# Mutational analysis of a minibinder against a pentapeptide repeat protein

The target is a pentapeptide repeat-containing protein from Paenibacillaceae.

Target sequence: MRIHTELTLAEFKELLRSGENHFSNIEVIESGELHDYNLDEVVFEECILTLDFSSSTFRKAKVIDSNIKTCIFANANLSNAEFINNSIEHCIFSHADITGITFVQNSRYSSECTLQDLMELVKE

Starting binder sequence: DEVEELLEMLRKAKDEEEKRQIIAEIQKTMNKLQRKDPDTREEAEEVVEEMREIVKDDPKLMEKVGRLAEQLFI

All structures and effects on binding described here are computed rather than measured, and may be mistaken.

## Round 1

The binder receives p.Lys64Met + p.Leu72Glu, both in helix 4. Its Lys64 hydrogen-bonds to target His4 and forms salt bridges with target Glu6 and Glu27, while its Leu72 backbone bonds to target Lys69. The variant scores far below the starting design, which remains the reference. No reliable binding arrangement emerges. Removing a positive charge and adding a negative one probably suits this acidic surface poorly.

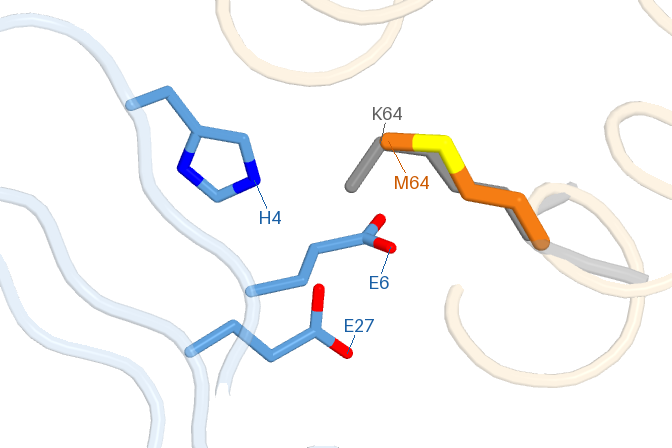
Mutation p.Lys64Met is overlaid on the reference pose, with the old side chain gray, the new one orange, and target His4, Glu6 and Glu27 blue. In every panel, a dashed line is a polar contact in that particular model; the description keeps to bonds found in a majority of the models.

## Round 2

In p.Arg20Trp + p.Lys64His, aromatic rings replace binder Lys64 and Arg20, a helix 2 residue that lies against target Glu6 and pairs with its charge. A large loss is predicted. The binder cannot be placed with confidence, plausibly because neither ring offers the target glutamates a dependable positive charge.

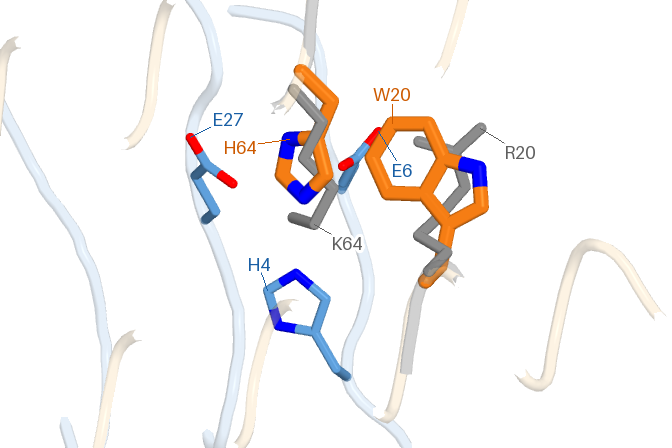
Mutations p.Arg20Trp + p.Lys64His are overlaid on the reference pose beside target His4, Glu6 and Glu27.

## Round 3

The pair p.Asn31Leu + p.Gln71Leu replaces two amides. Binder Asn31, in helix 2, touches target Asn67 and hydrogen-bonds to target Ser87. Binder Gln71, in helix 4, rests on target Ile48 and bonds to target Asn67 and, through its backbone, target Lys69. The modelled interaction gets stronger, and this variant becomes the reference.

Binder Leu31 keeps the contact with target Asn67, and binder Leu71 keeps the backbone bond. Several other contacts disappear, so the contacts do not explain the gain. Leucine's preference for helices may contribute.

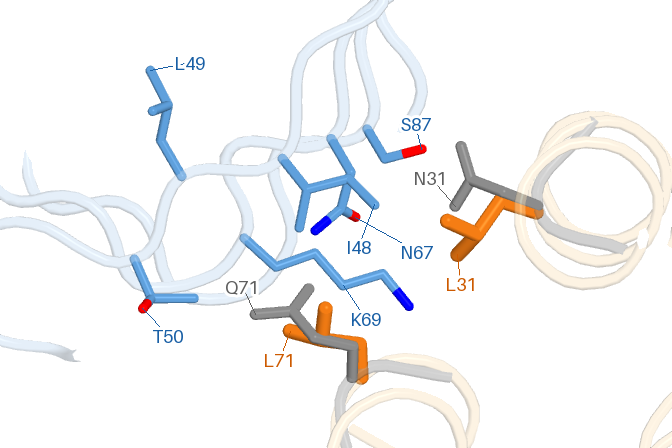
Mutations p.Asn31Leu + p.Gln71Leu appear with target Ile48, Thr50, Asn67, Lys69 and Ser87.

## Round 4

With p.Glu17Thr + p.Lys64Arg, the binder changes at Glu17 in helix 2, which grazes target His4, and at the lysine bonded to that histidine. The result scores below the reference. Binder Thr17 makes no lasting contact, and binder Arg64 retains both salt bridges but lacks the histidine bond. Charge alone may therefore be insufficient at position 64, although the two effects are not separated.

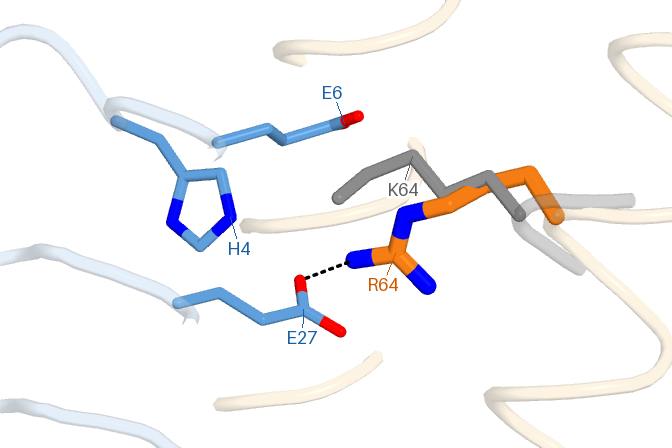
Mutation p.Lys64Arg is shown with target His4, Glu6 and Glu27.

## Round 5

This round tests p.Arg20Lys + p.Arg35Gln in helix 2. Binder Arg20 pairs with target Glu6, while binder Arg35 hydrogen-bonds to target Ser87 and meets target Ser107 through packing and a backbone bond. The combination is predicted to be strongly deleterious. Binder Lys20 hardly reaches the glutamate, and binder Gln35 contacts both serines but loses the backbone bond. Arginine's reach may matter at either site.

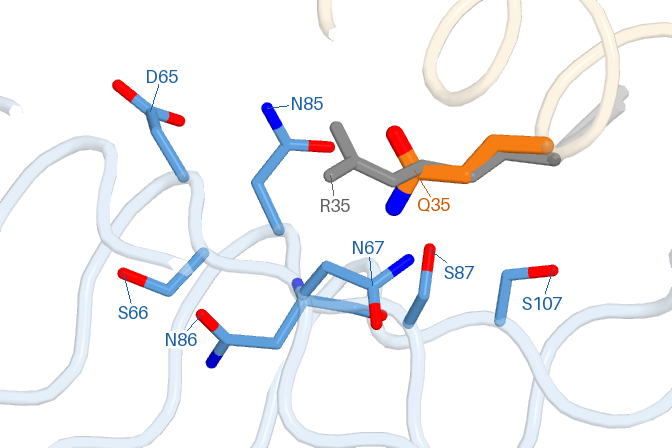
Mutation p.Arg35Gln is drawn near target Asn85, Asn86, Ser87 and Ser107.

## Round 6

The mutations p.Gln21Leu + p.Arg35Tyr alter the same serine-binding arginine and binder Gln21, in helix 2, which leans on target His4 and hydrogen-bonds to its backbone. The modelled interaction gets much weaker. No convincing complex is obtained. Leucine's side chain cannot hydrogen-bond, and a rigid tyrosine ring may fit poorly among small polar residues.

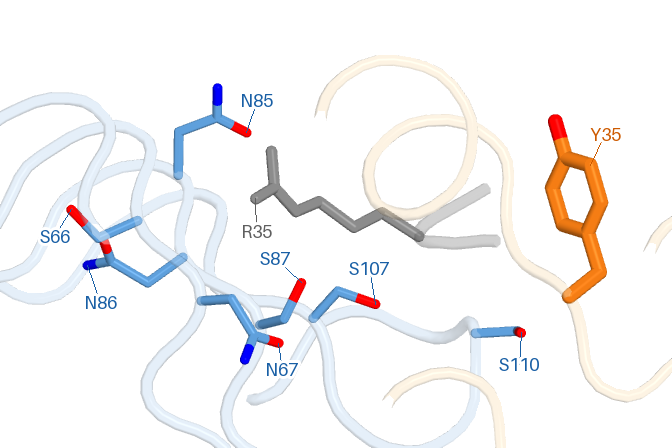
Mutation p.Arg35Tyr is overlaid on the reference pose near target Asn85, Ser87 and Ser107.

## Round 7

In p.Gln21Glu + p.Gln34His, binder Gln21, the partner of target His4, changes alongside binder Gln34. The latter, also in helix 2, hydrogen-bonds to target Lys69 and through its backbone to target Ser110. This variant scores far below the reference.

The binder shifts, its Glu21 only skims the target's N-terminus, and its His34 bonds to target Ser110 alone. Binder Arg67 also loses its salt bridge to target Glu6, suggesting that one or both glutamines help align the interface.

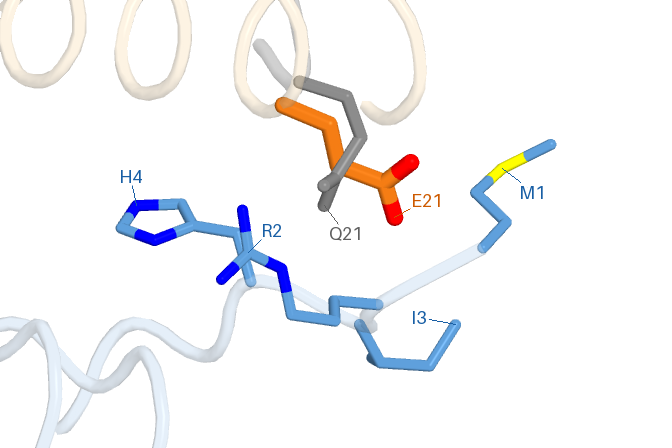
Mutation p.Gln21Glu appears beside target Met1, Arg2, Ile3 and His4.

## Round 8

Helix 2 receives p.Ala24Lys + p.Glu25Gly. Binder Ala24 sits against target His4, whereas binder Glu25 has no persistent partner. The predicted loss is large. Binder Lys24 lies against target Ile3 and Glu6 in a displaced complex where, despite some new contacts, binder Gln21 releases target His4. Lysine may be too bulky here, and glycine may loosen the helix.

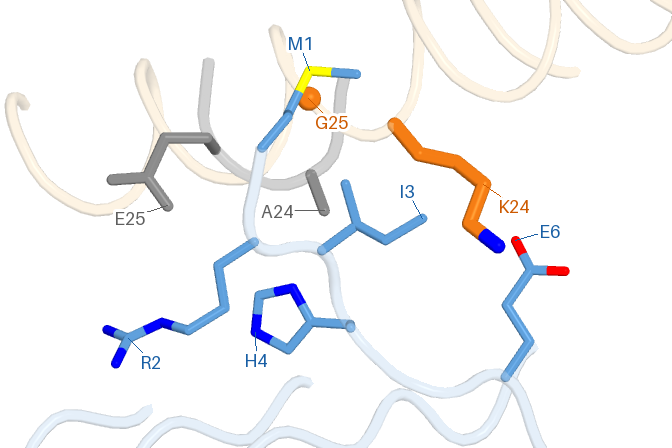
Mutations p.Ala24Lys + p.Glu25Gly are shown with target Met1, Ile3, His4 and Glu6.

## Round 9

Both binder residues replaced in p.Gln21Arg + p.Lys64Glu hydrogen-bond to target His4. Together the mutations are predicted to be highly deleterious. The binder's placement is uncertain, but its Glu64 would be expected to repel target Glu6 and Glu27, which the lysine attracts.

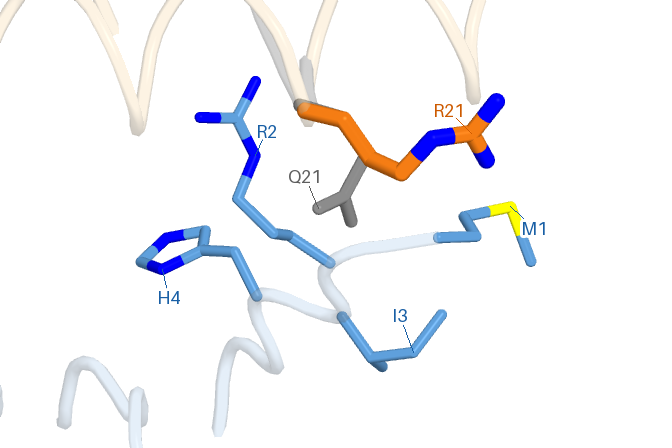
Mutation p.Gln21Arg is overlaid on the reference pose beside target Met1 through His4.

## Round 10

The pair p.Gln21Glu + p.Asp37Asn changes the glutamine at target His4 and binder Asp37, a loop residue that brushes target Ser110. The modelled interaction weakens sharply. Binder Asn37 stays marginal, while binder Glu21 has no stable contact. Unlike glutamine, glutamate's side chain cannot donate a hydrogen bond, which may explain its disengagement from the target backbone.

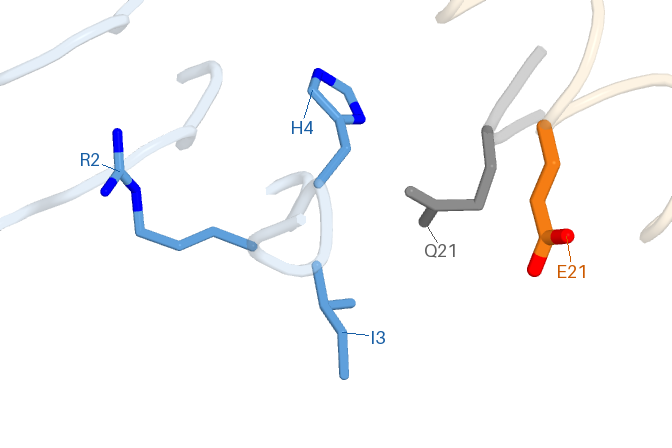
Mutation p.Gln21Glu is drawn with target Arg2, Ile3 and His4.

## Round 11

Here p.Gln34Ala + p.Ile74Gln replaces two partners of target Lys69. Binder Gln34 hydrogen-bonds to it, and the binder's terminal Ile74 bonds to it through the backbone while nestling against it and target His90. The design scores far below the reference. It has no well-defined docking, perhaps because an amide bond donor and acceptor and a nonpolar contact are removed together.

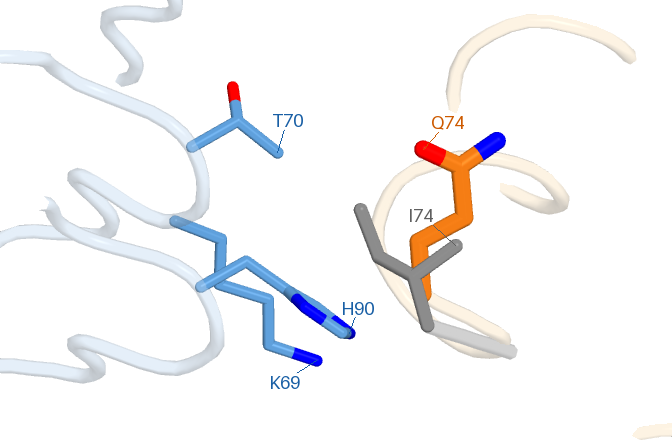
Mutation p.Ile74Gln is overlaid on the reference pose near target Lys69, Thr70 and His90.

## Round 12

In p.Gln21Glu + p.Leu72Ile, the glutamine bonded to target His4 changes with binder Leu72, which now only grazes target Lys69. A large predicted loss follows. Binder Ile72 gains a backbone bond to that lysine, but binder Glu21 makes only glancing contacts, and binder Lys28 approaches the like-charged target Arg2. The missing glutamine bond is again a plausible cause.

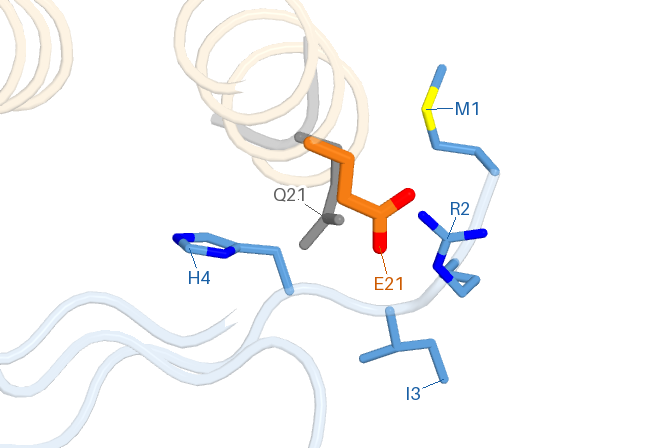
Mutation p.Gln21Glu is shown against target Met1 through His4.

## Round 13

The mutations p.Glu25Asp + p.Lys64Tyr shorten binder Glu25, which lacks a regular partner, and replace the lysine facing target His4, Glu6 and Glu27. They are predicted to be strongly deleterious. The complex is too uncertain for contacts to be assigned, though tyrosine's inability to form the salt bridges is a likely factor.

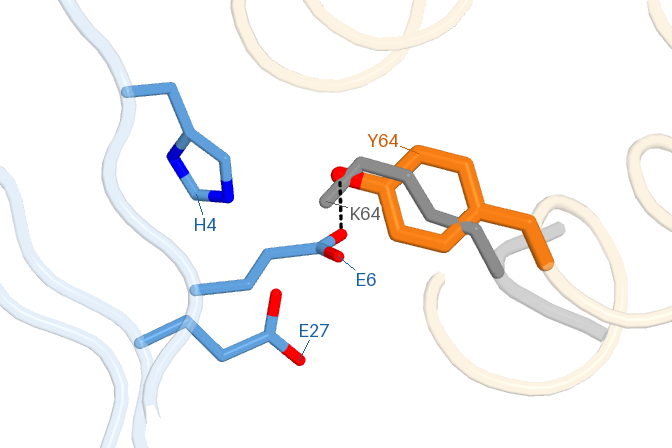
Mutation p.Lys64Tyr appears with target His4, Glu6 and Glu27.

## Round 14

This round introduces p.Gln27Tyr + p.Ile74Ala. Binder Gln27, in helix 2, rests on target Ile48, and binder Ile74 on target Lys69 and His90. The modelled interaction gets weaker. Binder Tyr27 preserves the packing and adds a hydrogen bond to target Asn67, whereas binder Ala74 keeps only its backbone bond. The lost terminal packing may outweigh the contacts gained.

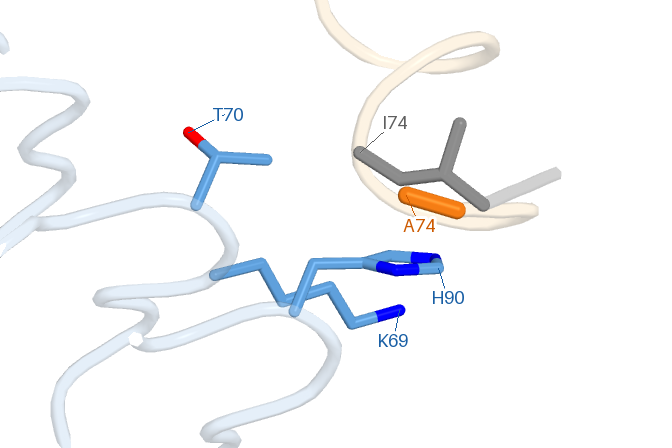
Mutation p.Ile74Ala is drawn beside target Lys69, Thr70 and His90.

## Round 15

The binder receives p.Lys36Asn + p.Arg67Gln. Its Lys36, in helix 2, lightly touches target Ser110, while its Arg67, in helix 4, forms salt bridges with target Glu6 and Glu27 and lies on target Ile29. The variant scores far below the reference. No trustworthy placement results, plausibly because neutral glutamine cannot replace those ion pairs.

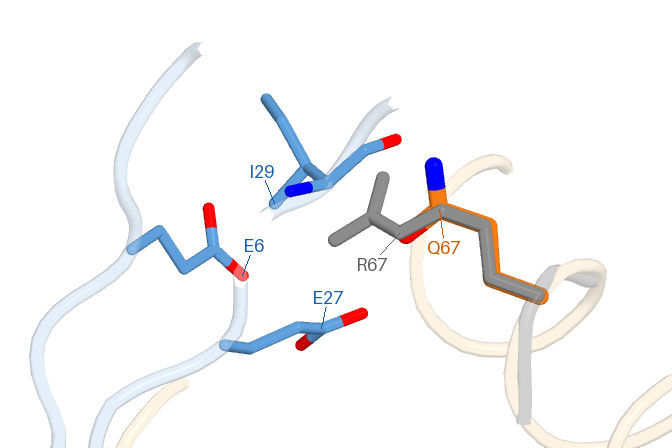
Mutation p.Arg67Gln is overlaid on the reference pose near target Glu6, Glu27 and Ile29.

## Round 16

The pair p.Leu31Asp + p.Glu63Ala changes binder Leu31, which touches target Asn67, and binder Glu63, a helix 4 residue without a lasting target contact. A gain is predicted, and both mutations enter the reference.

Binder Asp31 hydrogen-bonds to target Ser87. Binder Arg35 trades its backbone bond to target Ser107 for bonds to target Asn85, and binder Leu71 settles against target Thr50. Aspartate may organize this polar patch. Binder Ala63 stays out of contact but removes a negative charge near the binder's Lys64 and Arg67, so either mutation could be responsible.

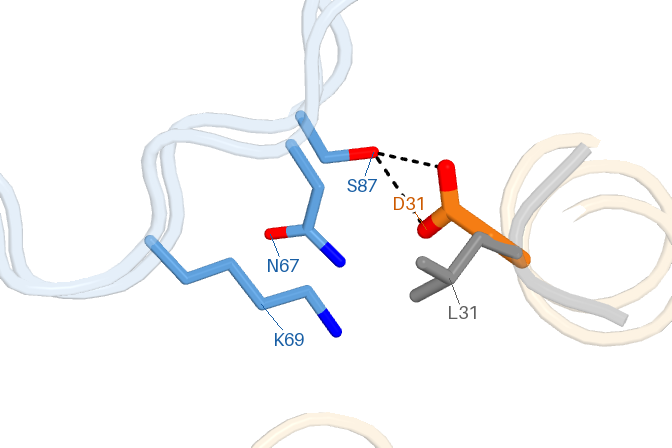
Mutation p.Leu31Asp is shown with target Asn67, Lys69 and Ser87.

## Round 17

With p.Gln27His + p.Lys64Ile, the binder replaces the glutamine on target Ile48 and the lysine bridging target Glu6 and Glu27. The combination is predicted to be deleterious and is not retained. Binder His27 bonds to target Asn67 and binder Asp31 pairs with target Lys69, but binder Ile64 scarcely meets target Glu6, and binder Lys28 loses its salt bridge to target Glu46. The lost ion pairs probably dominate.

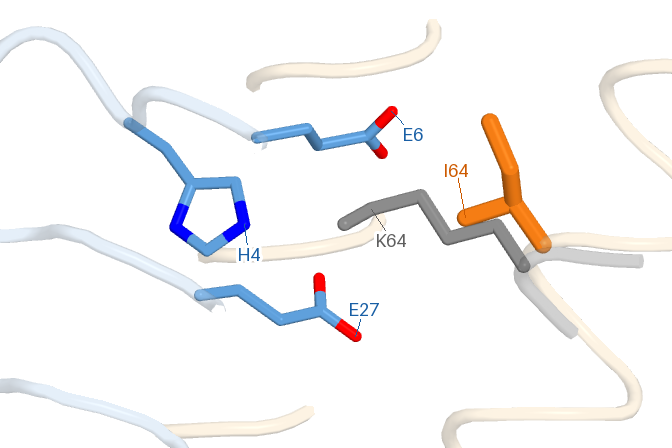
Mutation p.Lys64Ile is drawn near target His4, Glu6 and Glu27.

## Final design and interface preferences

The best design, from round 16, carries p.Asn31Asp + p.Glu63Ala + p.Gln71Leu. It scores far above the starting binder and has a confidently predicted interface.

Final binder sequence: DEVEELLEMLRKAKDEEEKRQIIAEIQKTMDKLQRKDPDTREEAEEVVEEMREIVKDDPKLMAKVGRLAELLFI

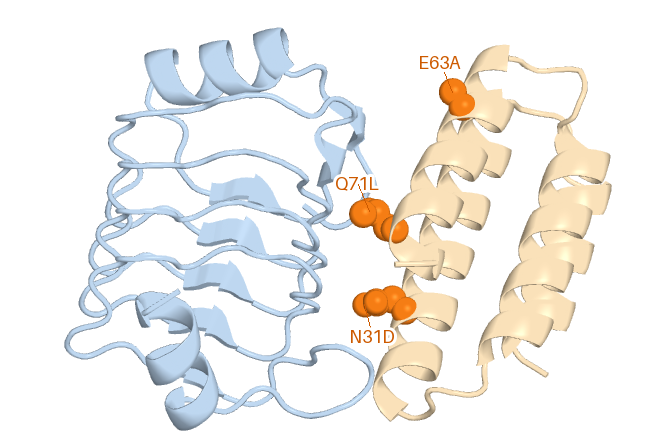
The final complex shows the target in pale blue, the binder in pale orange, and side chains differing from the start as orange spheres.

Because every round pairs two mutations, preferences at single positions are inferences. The predictions favor positive side chains facing target Glu6 and Glu27, supplied by binder Arg20, Lys64 and Arg67, with binder Lys28 opposite target Glu46. Every variant replacing binder Lys64 scores lower, even the one with arginine. At target His4, they favor a hydrogen-bonding amide at binder position 21 and a small residue at 24.

Along the target's asparagine- and serine-rich loops, the favored binder offers polar Asp31, Gln34 and Arg35. Nonpolar binder Leu71 and Ile74 cover target Thr50, Lys69 and His90, and neutral binder Ala63 sits outside the interface.

The predictions argue against removing the binder's basic cluster, placing glutamate at 21, combining bulk at 24 with glycine at 25, or making 74 small or polar. An extra hydrogen bond elsewhere does not appear to compensate for losing these contacts.